Client: The target is an SMI1/KNR4 family protein from Gammaproteobacteria. The site spans helices, strands and loops, mixing acidic side chains with aromatic and aliphatic ones. The binder is an antibody Fv.

Target: MLSQKVKQYLTNQGWWFDDASEDYKSALSKLGINQSSEMYEFYVHAEDGPTFYSRKKEIYQLGWFILNSDYELDLKRTHNSLGLSEEYIPLDSFEGEYGFFYNKETGEVAELSLGDKLEAFKAGNSQPRWKNYNAFIEWFFEL

Starting design: VH: QITLKESGPTLVKPTQTLTLTCTVSGFSLAKSAIHWIRQPPGKALEWLGVINKLDKKRYNAAFMSRLTITKDNSKNQVVLTMNNMDPVDTATYYCARFGFSPLDEEYWGQGTLVTVSS VL: DIQMTQSPSSLSASVGDRVTITCKASQDIYKKLAWYQQKPGKAPKLLIYDASKRATGVPDRFSGSGYGTDFTFTISSLQPEDIATYFCQQKHRPPYTFGQGTKLEIK

Co-folded model of the target and the binder:
Amino acid sequence: MLSQKVKQYLTNQGWWFDDASEDYKSALSKLGINQSSEMYEFYVHAEDGPTFYSRKKEIYQLGWFILNSDYELDLKRTHNSLGLSEEYIPLDSFEGEYGFFYNKETGEVAELSLGDKLEAFKAGNSQPRWKNYNAFIEWFFEL
Amino acid sequence: QITLKESGPTLVKPTQTLTLTCTVSGFSLAKSAIHWIRQPPGKALEWLGVINKLDKKRYNAAFMSRLTITKDNSKNQVVLTMNNMDPVDTATYYCARFGFSPLDEEYWGQGTLVTVSS
Amino acid sequence: DIQMTQSPSSLSASVGDRVTITCKASQDIYKKLAWYQQKPGKAPKLLIYDASKRATGVPDRFSGSGYGTDFTFTISSLQPEDIATYFCQQKHRPPYTFGQGTKLEIK
Repeated sequence: MLSQKVKQYLTNQGWWFDDASEDYKSALSKLGINQSSEMYEFYVHAEDGPTFYSRKKEIYQLGWFILNSDYELDLKRTHNSLGLSEEYIPLDSFEGEYGFFYNKETGEVAELSLGDKLEAFKAGNSQPRWKNYNAFIEWFFEL
Repeated sequence: QITLKESGPTLVKPTQTLTLTCTVSGFSLAKSAIHWIRQPPGKALEWLGVINKLDKKRYNAAFMSRLTITKDNSKNQVVLTMNNMDPVDTATYYCARFGFSPLDEEYWGQGTLVTVSS
Repeated sequence: DIQMTQSPSSLSASVGDRVTITCKASQDIYKKLAWYQQKPGKAPKLLIYDASKRATGVPDRFSGSGYGTDFTFTISSLQPEDIATYFCQQKHRPPYTFGQGTKLEIK
């Protein structure tokens, strides 16, 4: 269940919509996102254009990008070029060789950079930074 | 090798319906969103609307009452229909695939000039 | 709708000059601003996306900066082939509106 802090923040910004987007539901389901997850709830109800901004960082409105961009290129980079396993979903463009990745099996979110950070993570020598999507998105919006 | 090409009439009479076809090549229309933009002679570009991978449409409110965008993925075609044309609708019409991320390249058609006059 | 106000509407400069064009958004668009070059009879060509990133193949004399509502496009050393109209576009929210353009002439 998505955090009430997050819902209140989104409502205050005018970015929360009570009626979930049927198109974004379809997009997330095709990606294999659990319909009961807090991540799913966020993306089907929240929108501020194609992306969200906070902390001078940008993350995708994932439903929008799946439907309106070549998001398959982001997935291919994640799995082939970066070598992350198939359960990892990129949440941004990996601009500056840095980005956020959601694990659709565990609900955890990793913060990764090319080089030592990425290699340590793939070797099992570091852990995802956030234990669930609520923790990640509360951090992202500084809540 | 990616191309978009607009085709249709170059002259339309006032009150008639304009139908333009955007034919794409070098990519899958089923995996892309296609935008329509127009440019009146000597004036600013105007975004008209978009159709996405799931046929969801979004239109510029200024044109929404007379604008329809449809597509046929099997023919690689996106169709713009605009009712009740007026001389102020004289413009070059473009279809485009916009880029919204660093990996996502942007492509425009060459455009087609549509003149509305009696 | 987000309005894009571009200035100047036209300008004339010499080869080698530094050229600056500005664009102001009526509301916060963060970095979601693109700059285009359009030559007569041609489709627009994307030069800059996300306010400051050059599109593939764009010479490094073209640059952009800005965040929020105020954006700047610069040609560091004007070349003869840069004669064109330049305009901005916001890609933050539909309708994805354009500036009215700046016609650049070389004297």

Consultant: All structures and binding outcomes here are computed predictions, not assay measurements. Numbering is sequential along each chain. Binder residues are marked VH or VL, and unmarked residues belong to the target.

Client: What does VH Ala30→Ser do? This CDR-H1 alanine has no stable contact with the target.

Consultant: Predicted binding is essentially unchanged, so the starting design stays. Serine makes no lasting contact either.

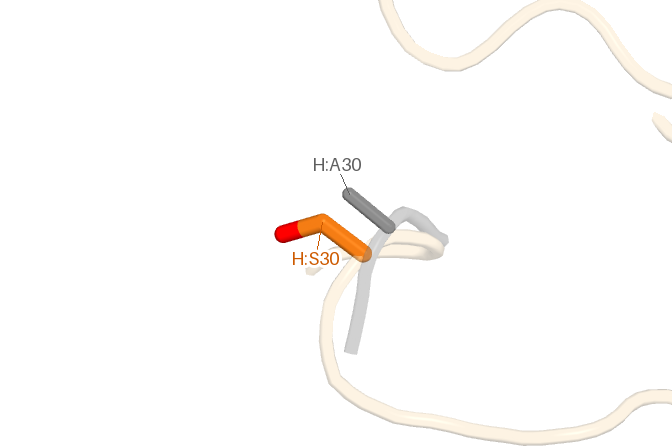
VH Ala30→Ser, with the old side chain gray and the new one orange; target residues, blue in close-ups, are too distant to appear. Dashes in these pictures mark polar contacts in a single prediction; the discussion ignores those that don't recur across predictions.

Client: What about VH Asp55→Gly and VH Arg58→Lys in CDR-H2, with VL Tyr96→Phe in CDR-L3? Neither VH residue engages the target, and the tyrosine only grazes Pro50 and Trp64.

Consultant: This mutant is predicted to bind much more tightly and becomes the best design so far, the base for further mutations. VL Phe96 rests against Pro50, VH Asn52 and VH Leu54 pick up Asp23, and VL Arg93 hydrogen-bonds to the Asp48 backbone. Removing an aspartate may help CDR-H2 settle beside acidic Asp23, but no mutation can be credited alone.

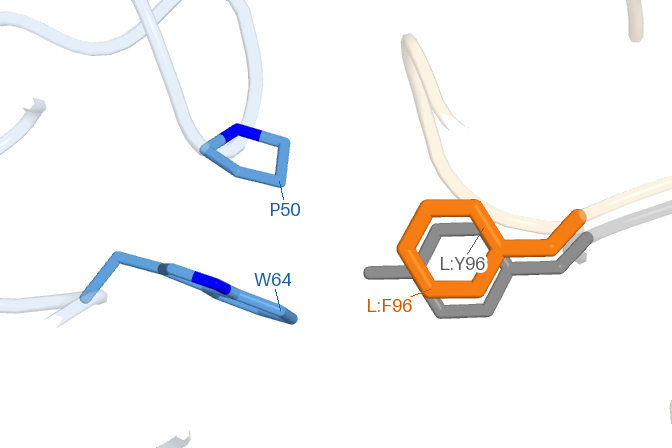
VL Tyr96→Phe beside target Pro50 and Trp64.

Client: And VL His92→Lys? This CDR-L3 histidine hydrogen-bonds to Asp48.

Consultant: It is computed to be favorable and joins the best design so far. Lysine forms a salt bridge with Asp48, hydrogen-bonds to the backbones of Asp48 and Thr51, and lies against Tyr53. Its reach and positive charge probably suit this acidic loop, outweighing salt bridges lost elsewhere.

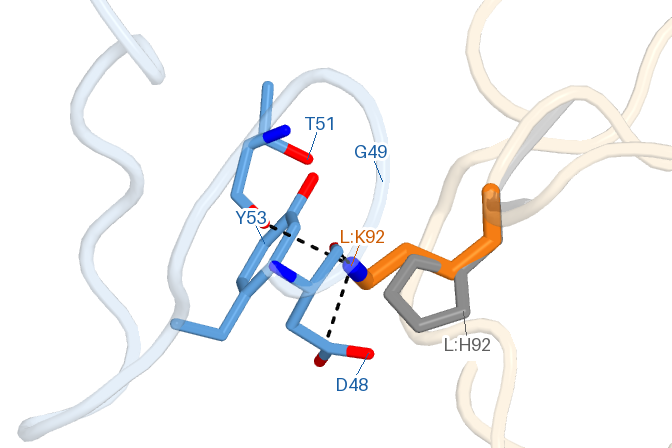
VL His92→Lys with target Asp48, Gly49, Thr51 and Tyr53.

Client: What if VL Lys92→Phe replaces that lysine, which touches Asp48, Thr51 and Tyr53?

Consultant: The modelled interaction gets weaker, so lysine stays. Phenylalanine still meets Tyr53, but its ring cannot supply the salt bridge or hydrogen bonds, which likely explains the loss.

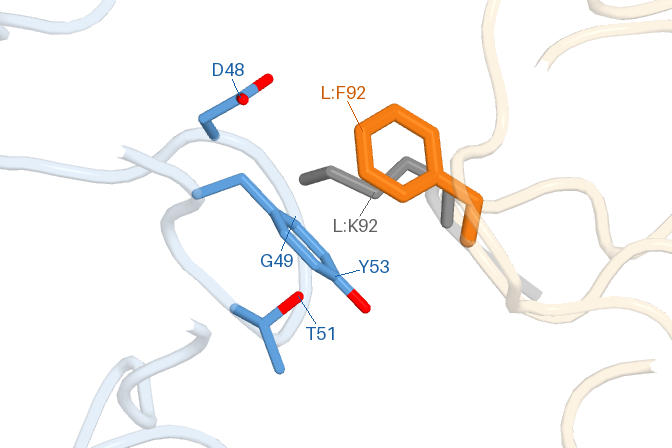
VL Lys92→Phe with target Asp48, Gly49, Thr51 and Tyr53.

Client: Take VH Ala33→Leu in CDR-H1, plus VH Pro102→Leu and VH Leu103→Lys in CDR-H3. The alanine touches Asn68, the proline Ser93, and the leucine Leu73 and Asp74.

Consultant: Together they are predicted to impair binding severely and are dropped. VH Leu33 still touches Asn68, but VH Leu102 now meets Leu73, and VH Lys103 pairs with Glu58. These changed partners suggest that CDR-H3 is displaced, perhaps because a charge suits the Leu73 surface poorly.

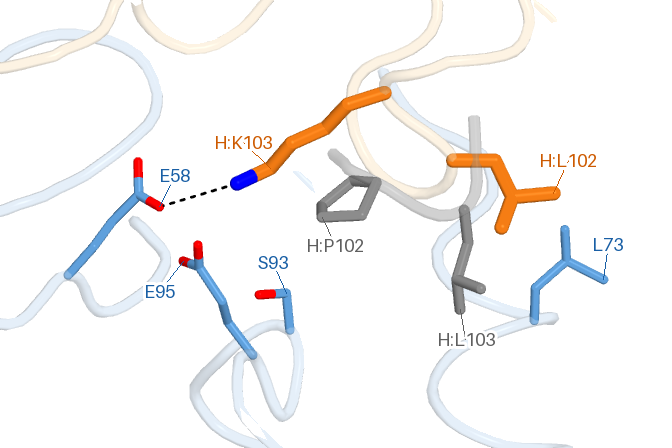
VH Leu103→Lys and VH Pro102→Leu, with the old binder overlaid on the new pose, near target Glu58, Leu73, Ser93 and Glu95.

Client: How about VH Lys53→Val, VH Leu103→Ser and VL Lys92→Phe? VH Lys53 lies along Ile66 and Leu67 and hydrogen-bonds to their backbones and that of Ser69. The leucine touches Leu73 and Asp74, and VL Lys92 holds Asp48, Thr51 and Tyr53.

Consultant: This mutant underperforms badly in silico and is set aside. Valine keeps only the Leu67 contacts, serine touches Leu73 and hydrogen-bonds to Arg77, and phenylalanine retains just Tyr53. The drop is larger than with VL Lys92→Phe alone, suggesting a further cost from one or both VH mutations.

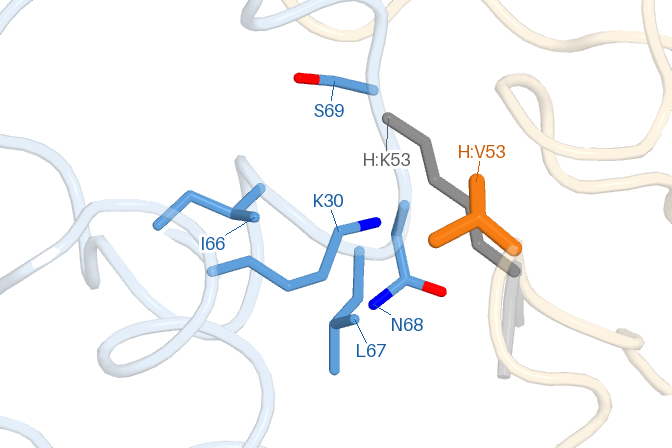
VH Lys53→Val with target Lys30 and Ile66 through Ser69.

Client: What happens with VL Tyr30→Leu? This CDR-L1 tyrosine sits against the target's Tyr53.

Consultant: The mutant is predicted to bind far more weakly, so tyrosine stays. Leucine still touches Tyr53 and VL Tyr67 gains contact with it, but VL Lys31 and VL Lys32 lose theirs. The aromatic ring probably helps seat the whole loop around Tyr53.

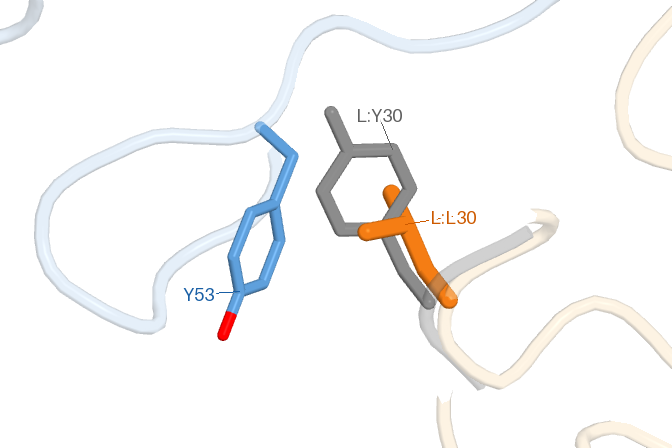
VL Tyr30→Leu beside target Tyr53.

Client: Consider VH Pro102→Ala, VH Asp104→Ile and VL Phe96→His. The proline touches Ser93 and the phenylalanine Pro50. The aspartate touches Ser69 and hydrogen-bonds to the Asp70 backbone, despite their like charges.

Consultant: The combination is computed to be strongly unfavorable and is not kept. Alanine still reaches Ser93, but isoleucine and histidine make no lasting contact. Relieving the charge repulsion apparently cannot offset the lost hydrogen bond and packing.

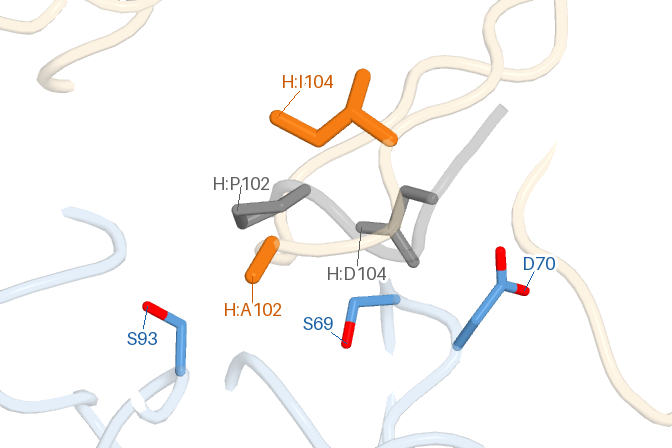
VH Asp104→Ile and VH Pro102→Ala with target Ser69, Asp70 and Ser93.

Client: And VH Leu54→Tyr, VH Arg97→Tyr and VH Ser101→Ala? The leucine contacts Asp23 and Leu67, the arginine forms a salt bridge with Asp70, and the serine touches Tyr60.

Consultant: The modelled interaction gets much weaker, and none is kept. VH Tyr54 lies against Lys30 and Leu67, VH Ala101 keeps Tyr60, and VH Tyr97 hardly reaches Asp70. Losing the salt bridge is a plausible cause, as is extra bulk in CDR-H2.

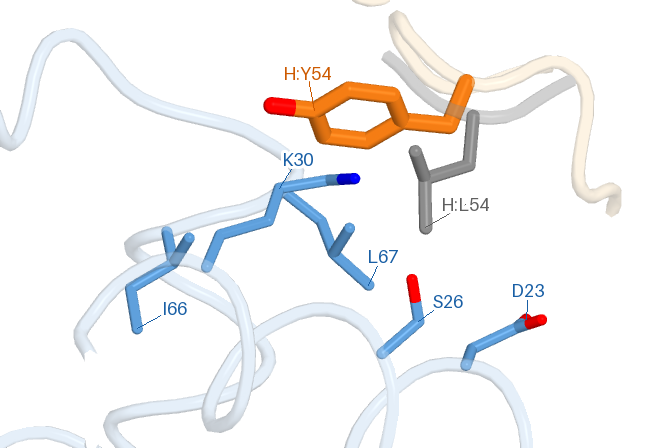
VH Leu54→Tyr among target Asp23, Ser26, Lys30, Ile66 and Leu67.

Client: What does VH Lys56→Arg do? The lysine rests against Asp23.

Consultant: It performs about the same in silico, so lysine remains. Arginine adds a salt bridge to Asp23 while VH Leu54 loses contact there, and the effects may cancel.

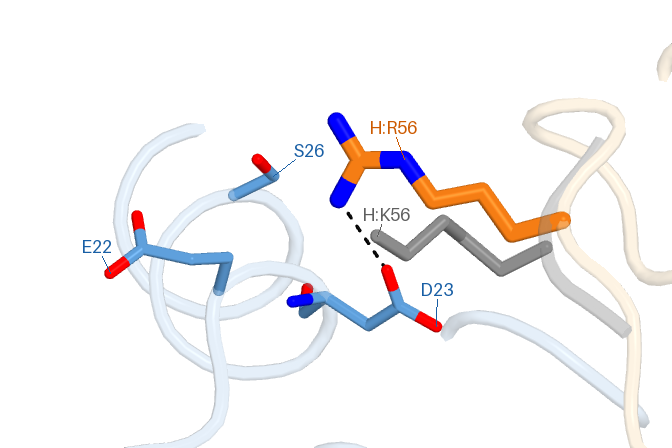
VH Lys56→Arg near target Glu22, Asp23 and Ser26.

Client: What about VH Lys57→Gln, VH Gly99→Lys and VL Phe96→Tyr? Only the phenylalanine has a stable contact, with Pro50.

Consultant: Predicted binding holds level, and the best design so far stands. Neither new VH residue engages the target, and tyrosine merely brushes Pro50 and Trp64. This suggests VL Phe96 does not by itself explain the earlier large gain.

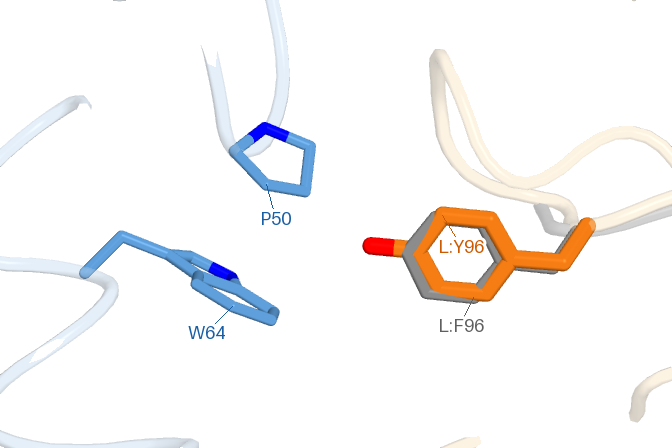
VL Phe96→Tyr beside target Pro50 and Trp64.

Client: Take VH Lys31→Thr, VH Phe100→Tyr and VL Phe96→Leu. The lysine skims Asp70 and Glu72, VH Phe100 nestles against Pro50, Trp64 and Phe65, and VL Phe96 touches Pro50.

Consultant: These are predicted to impair binding greatly and are discarded. VH Tyr100 keeps Trp64 and Phe65, but neither it nor VL Leu96 holds Pro50, and threonine only skims Ser69 and Asp70. An added hydroxyl and a smaller neighbor may fit this hydrophobic patch poorly, though their effects cannot be separated.

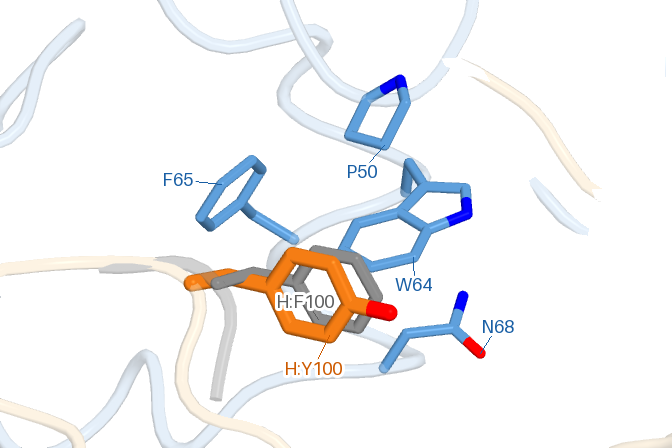
VH Phe100→Tyr with target Pro50, Trp64, Phe65 and Asn68.

Client: How do VH Lys58→Arg, VL Lys92→Phe and VL Phe96→Tyr fare? VH Lys58 grazes Glu47, VL Lys92 engages Asp48, Thr51 and Tyr53, and VL Phe96 meets Pro50.

Consultant: The mutant underperforms by a wide margin in silico and is dropped. Arginine has no stable contact, phenylalanine only brushes Asp48 through Pro50, and tyrosine just reaches Trp64. Losing the polar contacts of VL Lys92 probably contributes, and the two reversions may compound that loss.

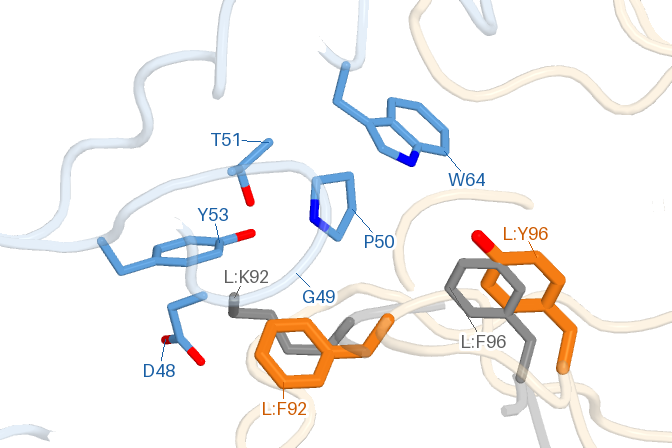
VL Lys92→Phe and VL Phe96→Tyr with target Asp48 through Thr51, Tyr53 and Trp64.

Client: And VL Arg93→Lys? The arginine forms a salt bridge with Asp48.

Consultant: It is computed to be roughly neutral, so arginine stays. Lysine makes the same bridge, suggesting that either positive side chain serves.

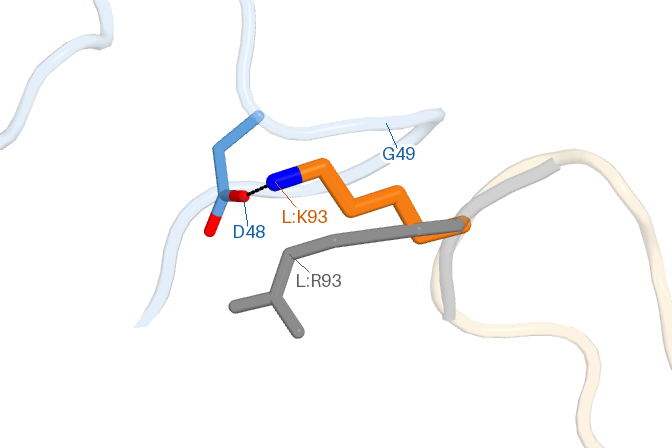
VL Arg93→Lys beside target Asp48 and Gly49.

Client: What about VH Ala33→Tyr, where alanine touches Asn68?

Consultant: The modelled interaction is about as strong as before, and alanine remains. Tyrosine spreads over Asn68, Ser69 and Asp70 and hydrogen-bonds to Asp70, while VH Lys53 loses its packing against Ile66. The contacts do not clearly explain the lack of gain.

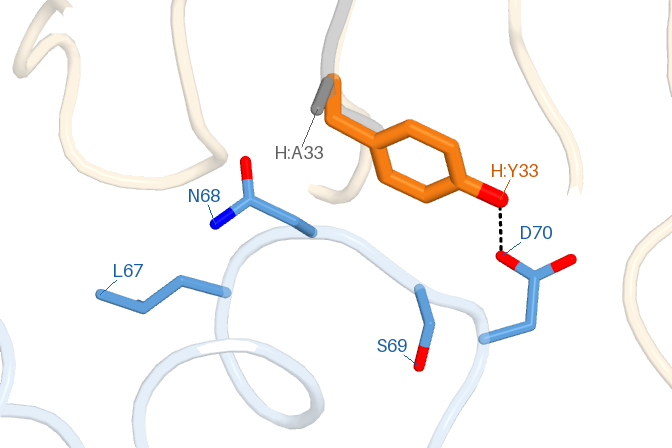
VH Ala33→Tyr with target Leu67 through Asp70.

Client: How does VH Leu54→Asn compare? The leucine lies against Asp23 and Leu67.

Consultant: There is little predicted change, so leucine is retained. Asparagine hydrogen-bonds to Asp23, which may compensate for the lost packing.

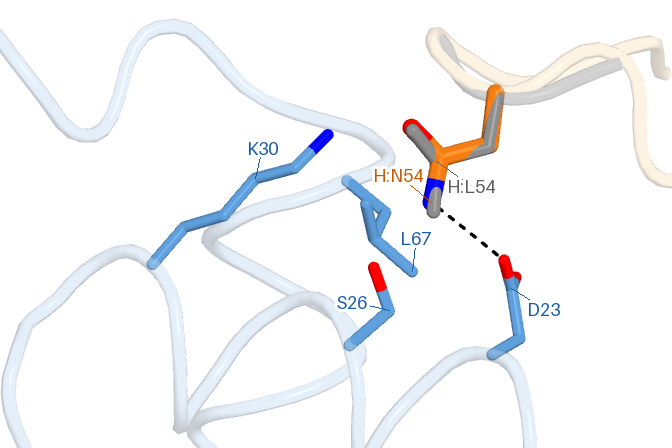
VH Leu54→Asn near target Asp23, Ser26, Lys30 and Leu67.

Client: And VL Lys32→Asn? The lysine touches Tyr53 and forms a salt bridge with Glu58.

Consultant: The mutant roughly matches the best design so far in silico and is not adopted. Asparagine touches Tyr53 and hydrogen-bonds to it, while VL Lys31 takes over the Glu58 bridge, probably covering the loss.

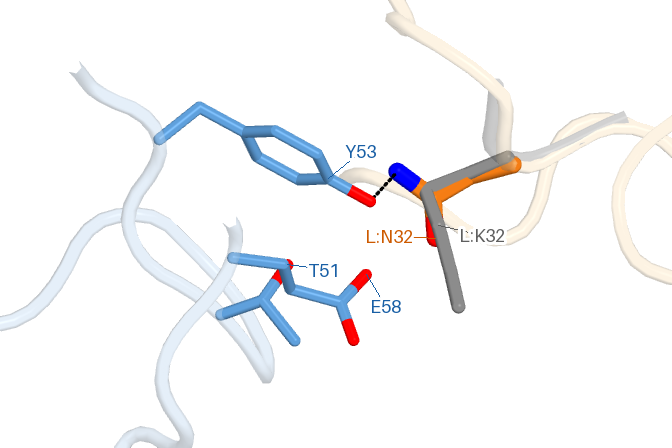
VL Lys32→Asn with target Thr51, Tyr53 and Glu58.

Client: Which design is best overall?

Consultant: The one carrying VH Asp55→Gly, VH Arg58→Lys, VL His92→Lys and VL Tyr96→Phe. It is predicted to bind much more tightly than the starting design, with a confidently modelled interface.

Final design: VH: QITLKESGPTLVKPTQTLTLTCTVSGFSLAKSAIHWIRQPPGKALEWLGVINKLGKKKYNAAFMSRLTITKDNSKNQVVLTMNNMDPVDTATYYCARFGFSPLDEEYWGQGTLVTVSS VL: DIQMTQSPSSLSASVGDRVTITCKASQDIYKKLAWYQQKPGKAPKLLIYDASKRATGVPDRFSGSGYGTDFTFTISSLQPEDIATYFCQQKKRPPFTFGQGTKLEIK

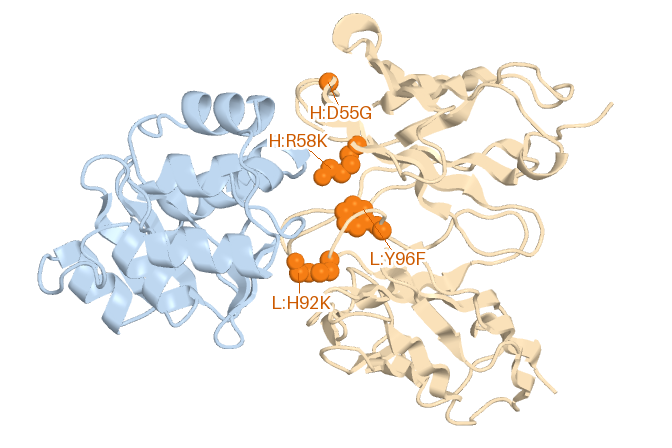
The final complex, with the target pale blue, the binder pale orange and side chains that differ from the start as orange spheres.

Client: What does this target want from a binder?

Consultant: The predictions favor positive side chains at Asp48: lysine at VL 92, which also reaches the target backbone, and arginine or lysine at VL 93. They favor aromatic VL Tyr30 against Tyr53. Single mutations argue against phenylalanine at VL 92 and leucine at VL 30. VH Gly55, VH Lys58 and VL Phe96 are favored as a group.

The modelled interface also rests on hydrophobic VH Phe100 against Pro50, Trp64 and Phe65, VH Pro102 at Ser93 and VH Leu103 at Leu73. VH Lys53 and VH Asp104 hydrogen-bond to the target backbone, and VH Arg97 pairs with Asp70. The predictions favor keeping these, although each is changed only alongside other mutations.

There is more freedom at VH 33, VH 54, VH 56 and VL 32, which tolerate tyrosine, asparagine, arginine and asparagine respectively. Avoid judging by a new contact alone, since a fresh salt bridge or hydrogen bond at these positions brings no clear predicted gain.